# A minibinder for a Mesorhizobium DUF4304 protein

The target is a DUF4304 domain-containing protein from Mesorhizobium.

Target sequence: MSGGEEAIVQALVETASHYGFRGVRAKNFYREWPETICVLNLQKSSWGPQFYINAAVWFARLGPERRPKEYNCHIRWRVNSQMEDEQSKAFEQALNLEHPLPDDQRLSLIKDGVDAYGFRLLSRCDSEEAALRVADECEPQVMVALAARSQEKAN

Starting binder sequence: ELIKLRVTVPFNGIEYERSLYADPDRRDYVLDLGDGTLLALEIPDELLSSEAPGESFVFTNPIVLTGEDSDDDDVSMSDKPVIVTLI

The predicted pose of the binder on its target:
């Protein structure tokens, strides 16, 4: 693991701990509530040494999964999609290991971004209703399952 | 002035809804569905110029690009179409 990748992982681990999320192999960070499972995901690109950070919410009534994959979750957004243009570009560059950046700056940029637009938003998703309110605030860059907006039973 | 569209897209057996703000002079859009999957849409001029909320266009065979680092066992497009609706 390169020094730059270590800075990204460190940013996620430190911030996850602050918000009470439990990490799994430093790729997925989970926090469970009675109605929802909140996920922060570190995604590695196959096209180069770059990463993406995704936030997601699983609705427990819609399925029994206890460690849902981010791309199967019922509310999903890319963390930097919620940032102003300048911050979003800097965040994307910090996730690109080909972009020259001191490790401490990379760590700071990632930590600030995942704090505000990842874990903090996810920490509000402690019920289905609260998660849907967060999703409305993430418009237009949020994907919401149709089943999450209905009252239909999971079975 | 941007046009607000609602995109209904099947992904991994789940029907998702998201918003798309479209420039009336630009037809080509790429939506990131996650897990290395991109959806390419060419929105028809008729929809971009429409003044009728609820008007829609159905993509039966949209172009989908997948990356090598996706979890291929969990990634699929259902046989349901992608629907774009004017809001």
């Amino acid at each position: 693991m390169s020094g730059g990748e270590e800075a990204i992982v460190q940013a996620l681990v430190e911030t996850a701990s602050h918000y009470g999320f439990r990490g799994v192999r430093a790729k997925n960070f989970y926090r469970e509530w009675p109605e929802t499972i909140c996920v922060l995901n570190l995604q590695k690109s196959s096209w180069g040494p770059q990463f993406y950070i995704n936030a997601a919410v699983w609705f427990a009534r819609l399925g029994p999964e206890r460690r849902p994959k981010e791309y199967n979750c019922h509310i999903r957004w890319r963390v930097n999609s919620q940032m102003e243009d300048e911050q979003s570009k800097a965040f994307e560059q910090a996730l690109n290991l080909e972009h020259p950046l001191p490790d401490d700056q990379r760590l700071s940029l990632i930590k600030d971004g995942v704090d505000a637009y990842g874990f903090r938003l996810l920490s509000r998703c402690d019920s289905e209703e609260a998660a849907l309110r967060v999703a409305d605030e993430c418009e237009p860059q949020v994907m919401v399952a149709l089943a999450a907006r209905s009252q239909e039973k999971a079975n | 002035e941007l046009i607000k569209l609602r995109v209904t897209v099947p992904f991994n057996g789940i029907e998702y809804e998201r918003s798309l703000y479209a420039d009336p002079d630009r037809r080509d859009y790429v939506l990131d569905l996650g897990d290395g999957t991109l959806l390419a849409l060419e929105i028809p001029d008729e929809l971009l110029s429409s003044e009728a909320p609820g008007e829609s266009f159905v993509f039966t065979n949209p172009i989908v690009l997948t990356g090598e680092d996706s979890d291929d066992d969990d990634v699929s497009m259902s046989d349901k179409p992608v629907i774009v609706t004017l809001i």

All structures and changes in binding described here are computed, not measured.

## Around the edges of the interface

Does V30->T bring the starting binder a gain, a loss or no change? Essentially no change is predicted. Neither valine nor the similarly shaped but more polar threonine keeps a steady contact with the target from this spot on binder strand 3, which probably explains the tolerance. The starting design remains the baseline.

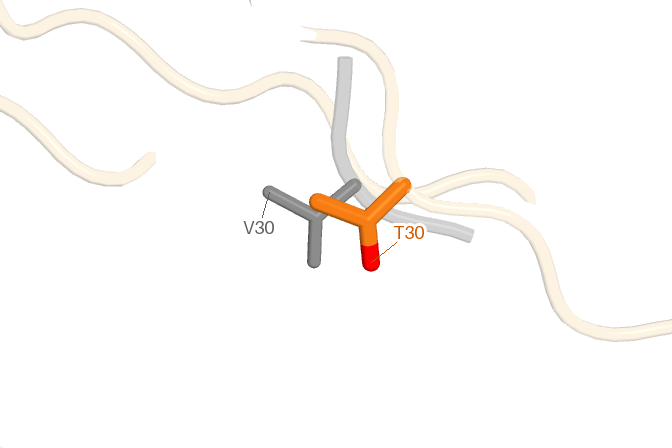
V30->T, with the old side chain gray and the new one orange; target residues, blue in close-ups, are too distant to appear here. Dashes in these pictures mark polar contacts in a single prediction; the text follows the consensus of the predictions, so the two can differ.

Is the pair L65->I and S76->T neutral for binding? No, it is predicted to be beneficial. Position 65 lies on binder strand 6 and position 76 in a loop, and neither has a lasting target contact before or after. Binder E68 now rests against target W47, so the effect may be indirect, through the shape of the loop. Neither substitution can be credited alone, and both enter the baseline.

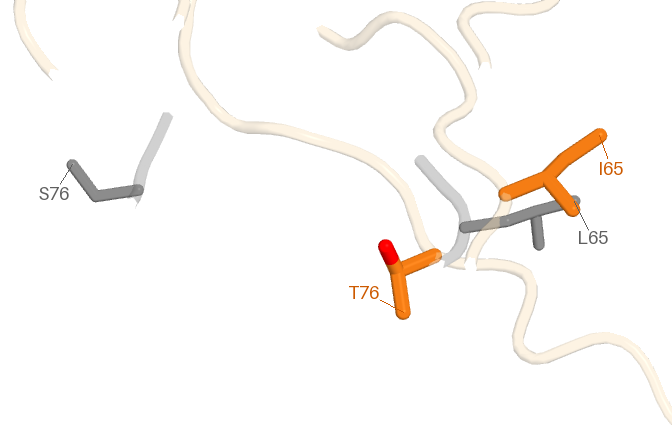
L65->I and S76->T, with no target residue near enough to draw.

## The binder's first two strands and its contact loops

Are Y16->W, S19->T and E68->I together a help, a hindrance or neither? A major hindrance, by prediction, so the baseline stands. On binder strand 2, Y16 lies against target R76 and M143 to A145 and hydrogen-bonds to the backbone of target C73. Tryptophan keeps the packing but loses that bond. Further along the strand, T19 preserves serine's contacts with target E139 and P140, whereas loop residue I68 leaves target W47 and only grazes S46. Positions 16 and 68 are therefore the likelier causes.

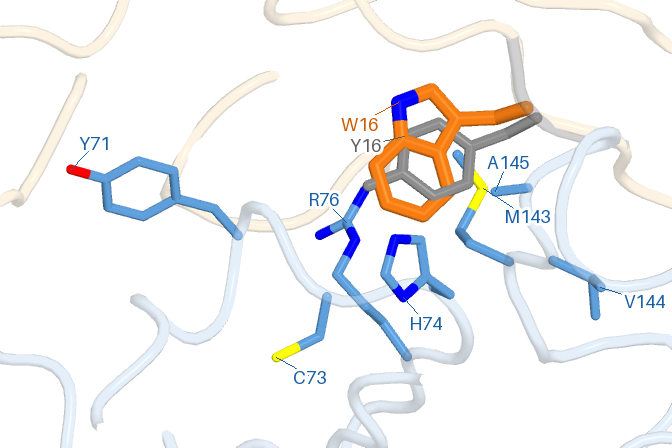
Y16->W among target Y71, C73, H74, R76 and M143 to A145.

If the baseline acquires F11->R and E68->L, which way does binding move? Downward, the prediction says, and neither is kept. F11 on binder strand 1 leans on target R76, while arginine finds no steady partner, plausibly because like charges repel. Binder residue 68 trades target W47 for Y52. Hydrogen bonds from binder R18 to target Q141 and from the binder's L33 backbone to target R76 also disappear.

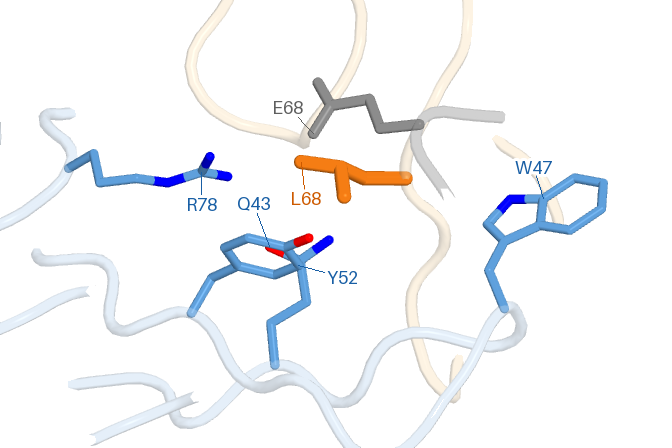
E68->L near target Q43, W47, Y52 and R78, with the old binder laid onto the new pose.

Does a mutant with T8->I, D35->Y and F57->V gain or lose affinity? It gains predicted affinity, and all three substitutions join the baseline. Binder loop residue D35 touches only target Y71, but tyrosine spreads across target Q43, E70 and Y71 and hydrogen-bonds to N41 and E70. A ring with a polar tip seems well suited to this partly polar patch. On binder strand 1, I8 makes a hydrophobic contact with target L146, which threonine scarcely reaches. Position 57 on strand 5 has no steady contact either way. Binder E17 gains a salt bridge to target R149, while binder D32 loses one to target R78. The individual contributions cannot be separated.

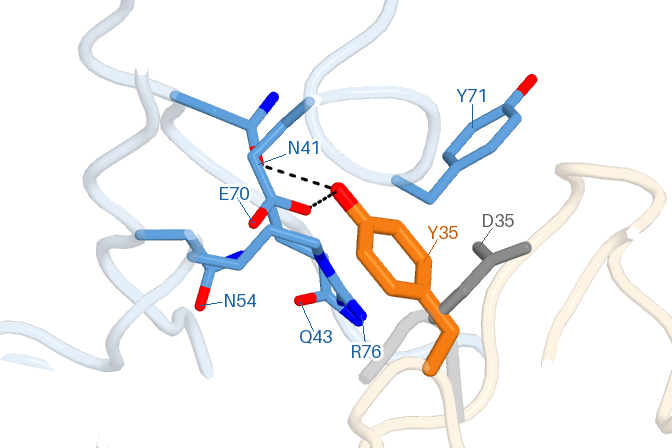
D35->Y beside target N41, Q43, N54, E70, Y71 and R76.

## The binder's acidic loop

How does the E68->D mutant compare with the baseline? Its predicted affinity falls short, and glutamate stays. Binder E68 lies against target W47 and bonds through its backbone to target S45. Aspartate, one carbon shorter, merely brushes target S46 and W47. Its neighbours also let go: binder D69 loses target Y52 and R78, and binder S70 loses its backbone pairing with target S46. Since the charge is unchanged, reach or backbone preference appears to matter.

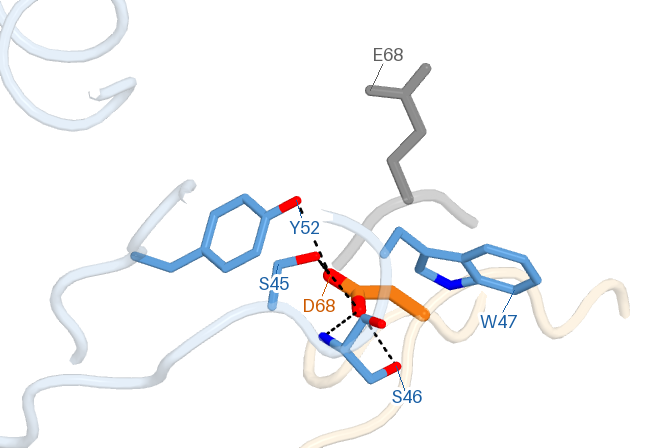
E68->D near target S45, S46, W47 and Y52, with the old binder overlaid on the new pose.

Gain, loss or no change from D73->S? A predicted gain, and it is carried forward. This binder loop position sits against target Y71 with either side chain, so the contacts do not explain the result. One possibility is that removing a negative charge eases repulsion within a very acidic loop.

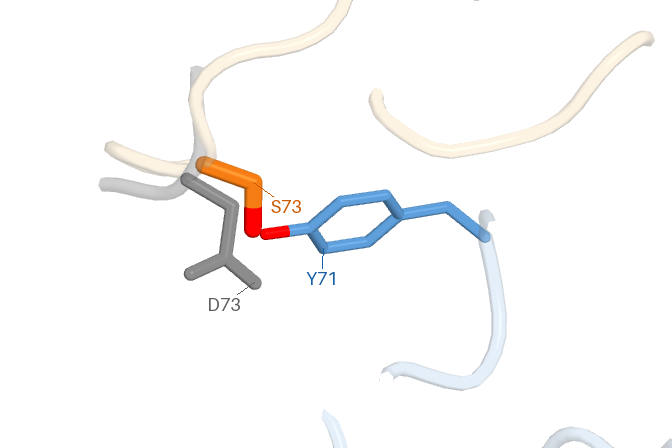
D73->S next to target Y71.

Is E68->I on its own a neutral change? No, it is predicted to be severely detrimental, and it is dropped. The contacts with target S45 and W47 give way to a bond from the isoleucine backbone to target S46. Binder D69 again loses its salt bridge to target R78, and binder S70 its backbone pairing with target S46, although binder D72 gains a bridge to target K69. A branched, nonpolar residue may settle the loop into a less useful arrangement.

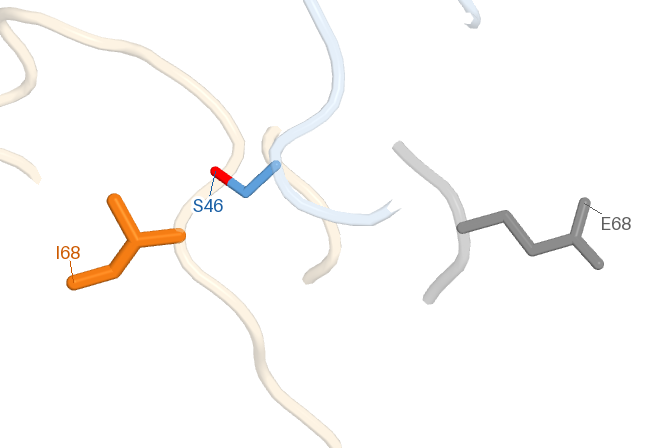
E68->I beside target S46, with the old binder placed on the new pose.

## The strand pairing and the loops across the interface

What is the verdict on E15->R: help, hindrance or neither? A predicted hindrance, so E15 is retained. Both residues pair the backbone of binder strand 2 with target L146 and pack against it, leaving no local explanation. Farther away, binder E68 loses target S45 and W47, binder D69 loses its bridge to target R78, and binder D71 gains one to target K27. The charge reversal may alter how the binder sits.

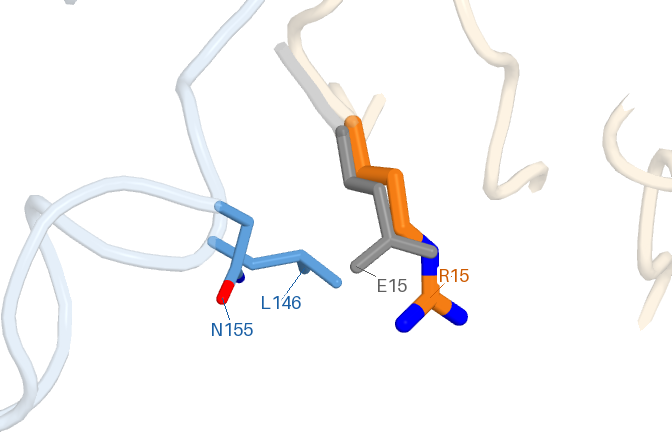
E15->R with target L146 and N155.

Suppose the baseline takes on D69->H and V75->W: where does binding go? Sharply downward, as modelled, and both loop substitutions are set aside. Binder D69 forms a salt bridge with target R78, touches Y52 and bonds through its backbone to Q43. Histidine lacks the negative charge and instead makes backbone bonds to target S46, which binder S70 gives up. Binder residue 75 contacts target Y71 as either valine or tryptophan, making position 69 the stronger suspect.

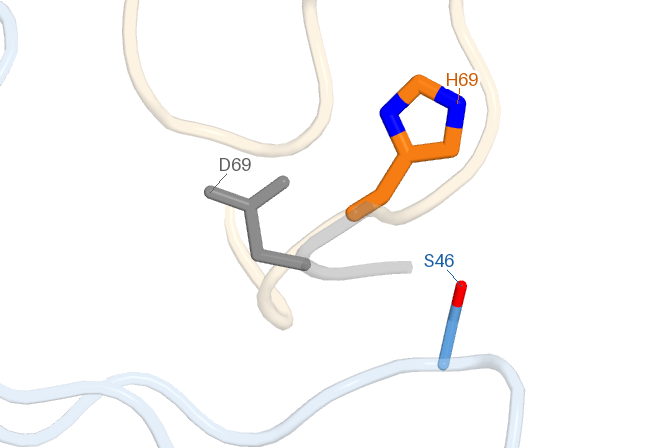
D69->H beside target S46, with the old binder superposed on the new pose.

## The surface around target Y71 and R76

Is affinity gained or lost with N12->D, Y16->F and Y35->S? A great deal of predicted affinity is lost, and the baseline is unchanged. In its binder loop, D12 keeps asparagine's hydrogen bond to target N72. Binder F16 retains the ring packing but has no hydroxyl for the backbone of target Y71 and C73. Binder S35 touches only target Y71, without the bonds to N41 and E70. The pose also shifts. The two tyrosines may help fix the binder's orientation, though this mutant isolates neither.

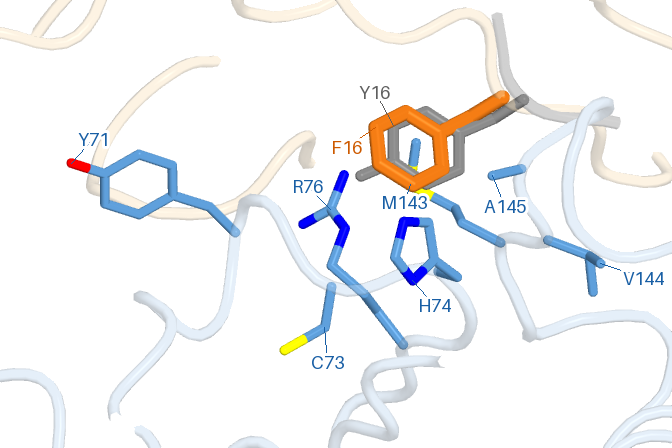
Y16->F among target Y71, C73, H74, R76 and M143 to A145.

How does a mutant carrying F11->Q, N12->Y and Y16->W measure up to the baseline? It falls far short in predicted binding and is discarded. In the baseline, binder F11 and Y16 both lie against target R76, and binder N12 bonds to target N72. The mutant cannot be placed reliably on the target, so its contacts are unknown. Replacing three nearby contact residues may disturb too much of one patch.

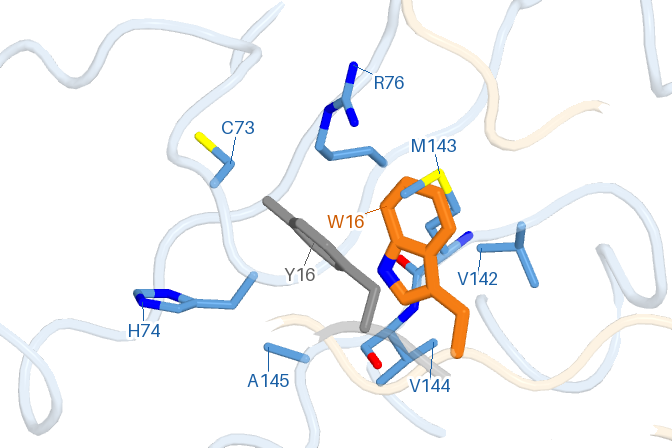
Y16->W with target C73, H74, R76 and V142 to A145, the mutant laid onto the earlier design's pose.

Do Y35->D, D71->S and I83->T yield a gain, a loss or no change? A large predicted loss, and none is adopted. Aspartate at binder position 35 keeps only target Y71, giving up N41, Q43 and E70. In the binder's acidic loop, D71 hydrogen-bonds to target Q43, whereas serine holds no steady contact, and the bond from binder D69 to Q43 goes too. Position 83 on strand 7 has no stable contact in either form, so the damage probably centres on the patch around target Q43.

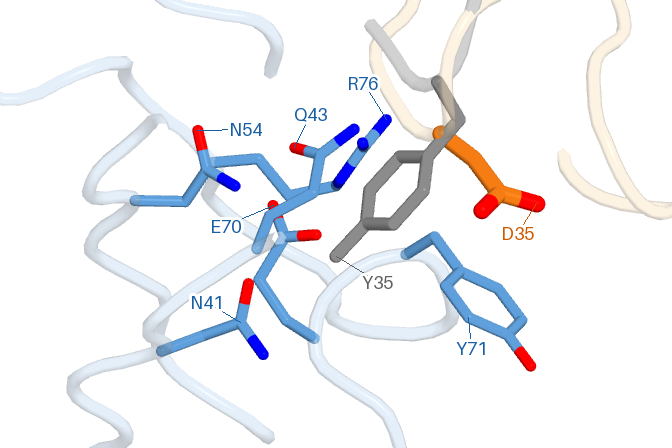
Y35->D beside target N41, Q43, N54, E70, Y71 and R76.

Is the combination of Y16->D, S19->M and D69->T neutral? No, it is computed to be highly detrimental, and the baseline holds. Binder D16 gains a salt bridge to target R76 but loses tyrosine's hydrogen bonds and its packing against target V144 and A145. Binder M19 touches target E139 without serine's hydrogen bond, and binder T69 cannot form the salt bridge to target R78. The new charge pair appears to be poor compensation for these losses.

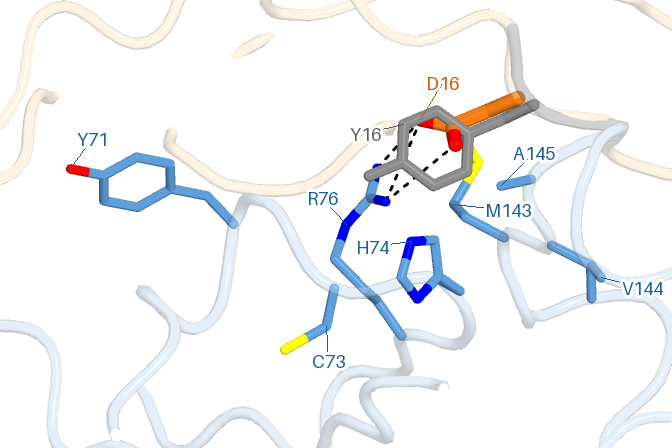
Y16->D among target Y71, C73, H74, R76 and M143 to A145.

## Binder strand 3 and the surrounding contacts

Would L33->I, E68->F and D71->E help, hinder or do neither? They are expected to hinder binding and are not kept. On binder strand 3, I33 preserves leucine's backbone bond to target R76 and its contact with M143. Binder F68 loses target S45 and W47 and only skims S46, while the longer binder E71 leaves target Q43 for a salt bridge with K27. Binder Y35 also loses both hydrogen bonds. The loop substitutions look more responsible than the strand one.

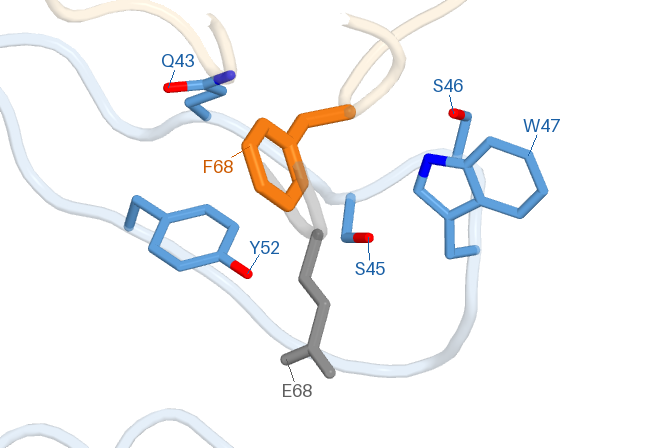
E68->F near target Q43, S45, S46, W47 and Y52, with the old binder laid onto the new pose.

If Y16->F, E17->W and G34->Y enter the baseline, which direction does binding take? Steeply downward, by prediction, so all three are rejected. No trustworthy pose emerges, and only the old contacts offer clues. Binder position 16 loses its hydroxyl, and its neighbour E17, which pairs with the backbone of target V144, loses the charge that engages target R149. G34 on binder strand 3 sits just within reach of target R76 and R78, where a large ring may not fit.

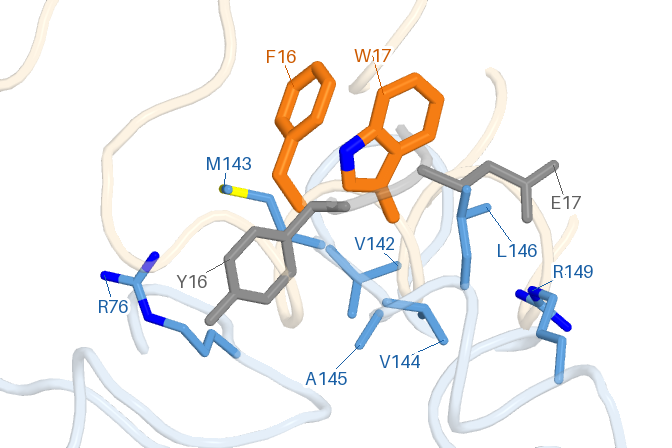
Y16->F and E17->W with target R76, V142 to L146 and R149, the mutant overlaid on the earlier design's pose.

## The whole interface

The best design carries T8->I, D35->Y, F57->V, L65->I, D73->S and S76->T. It is predicted to bind far better than the starting binder, and its interface is modelled with confidence.

Final binder sequence: ELIKLRVIVPFNGIEYERSLYADPDRRDYVLDLGYGTLLALEIPDELLSSEAPGESVVFTNPIVITGEDSDDSDVTMSDKPVIVTLI

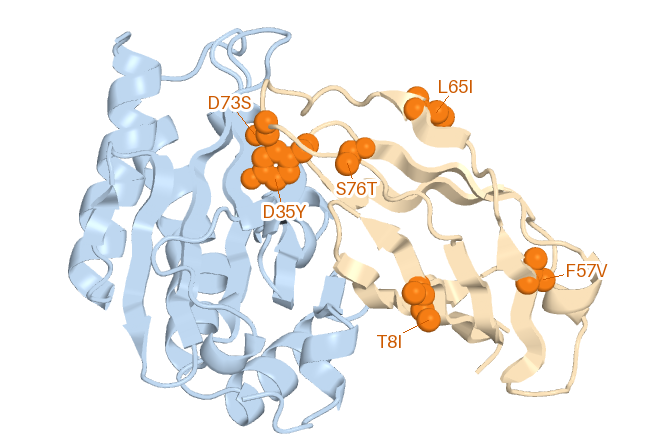
The final complex, with the target pale blue, the binder pale orange and the side chains that differ from the start as orange spheres.

The predictions favor a binder strand that pairs, through E15 and E17, with the backbone of target L146 and V144. Hydrophobic binder residues I8, I14 and L33 cover target L146, A145 and M143, while binder E17, R18 and S19 supply polar partners for target R149, Q141 and E139.

They also favor aromatic residues around target Y71 and R76: phenylalanine at binder position 11, and tyrosines at 16 and 35 that both pack and hydrogen-bond. Every mutant replacing either tyrosine fares far worse, although each carries other substitutions too.

In the binder's acidic loop, the preferred residues are glutamate at 68 against target W47, aspartate at 69 for target R78, aspartate at 71 for target Q43, and serine over aspartate at 73. Single substitutions support the choices at 68 and 73 directly.

The predictions argue against shortening binder E68 or making it hydrophobic, reversing the charge of binder E15, and giving up the tyrosine hydroxyls. Several losing mutants gain a salt bridge, so this target seems to reward an intact network of packing and hydrogen bonds more than any one new charge pair.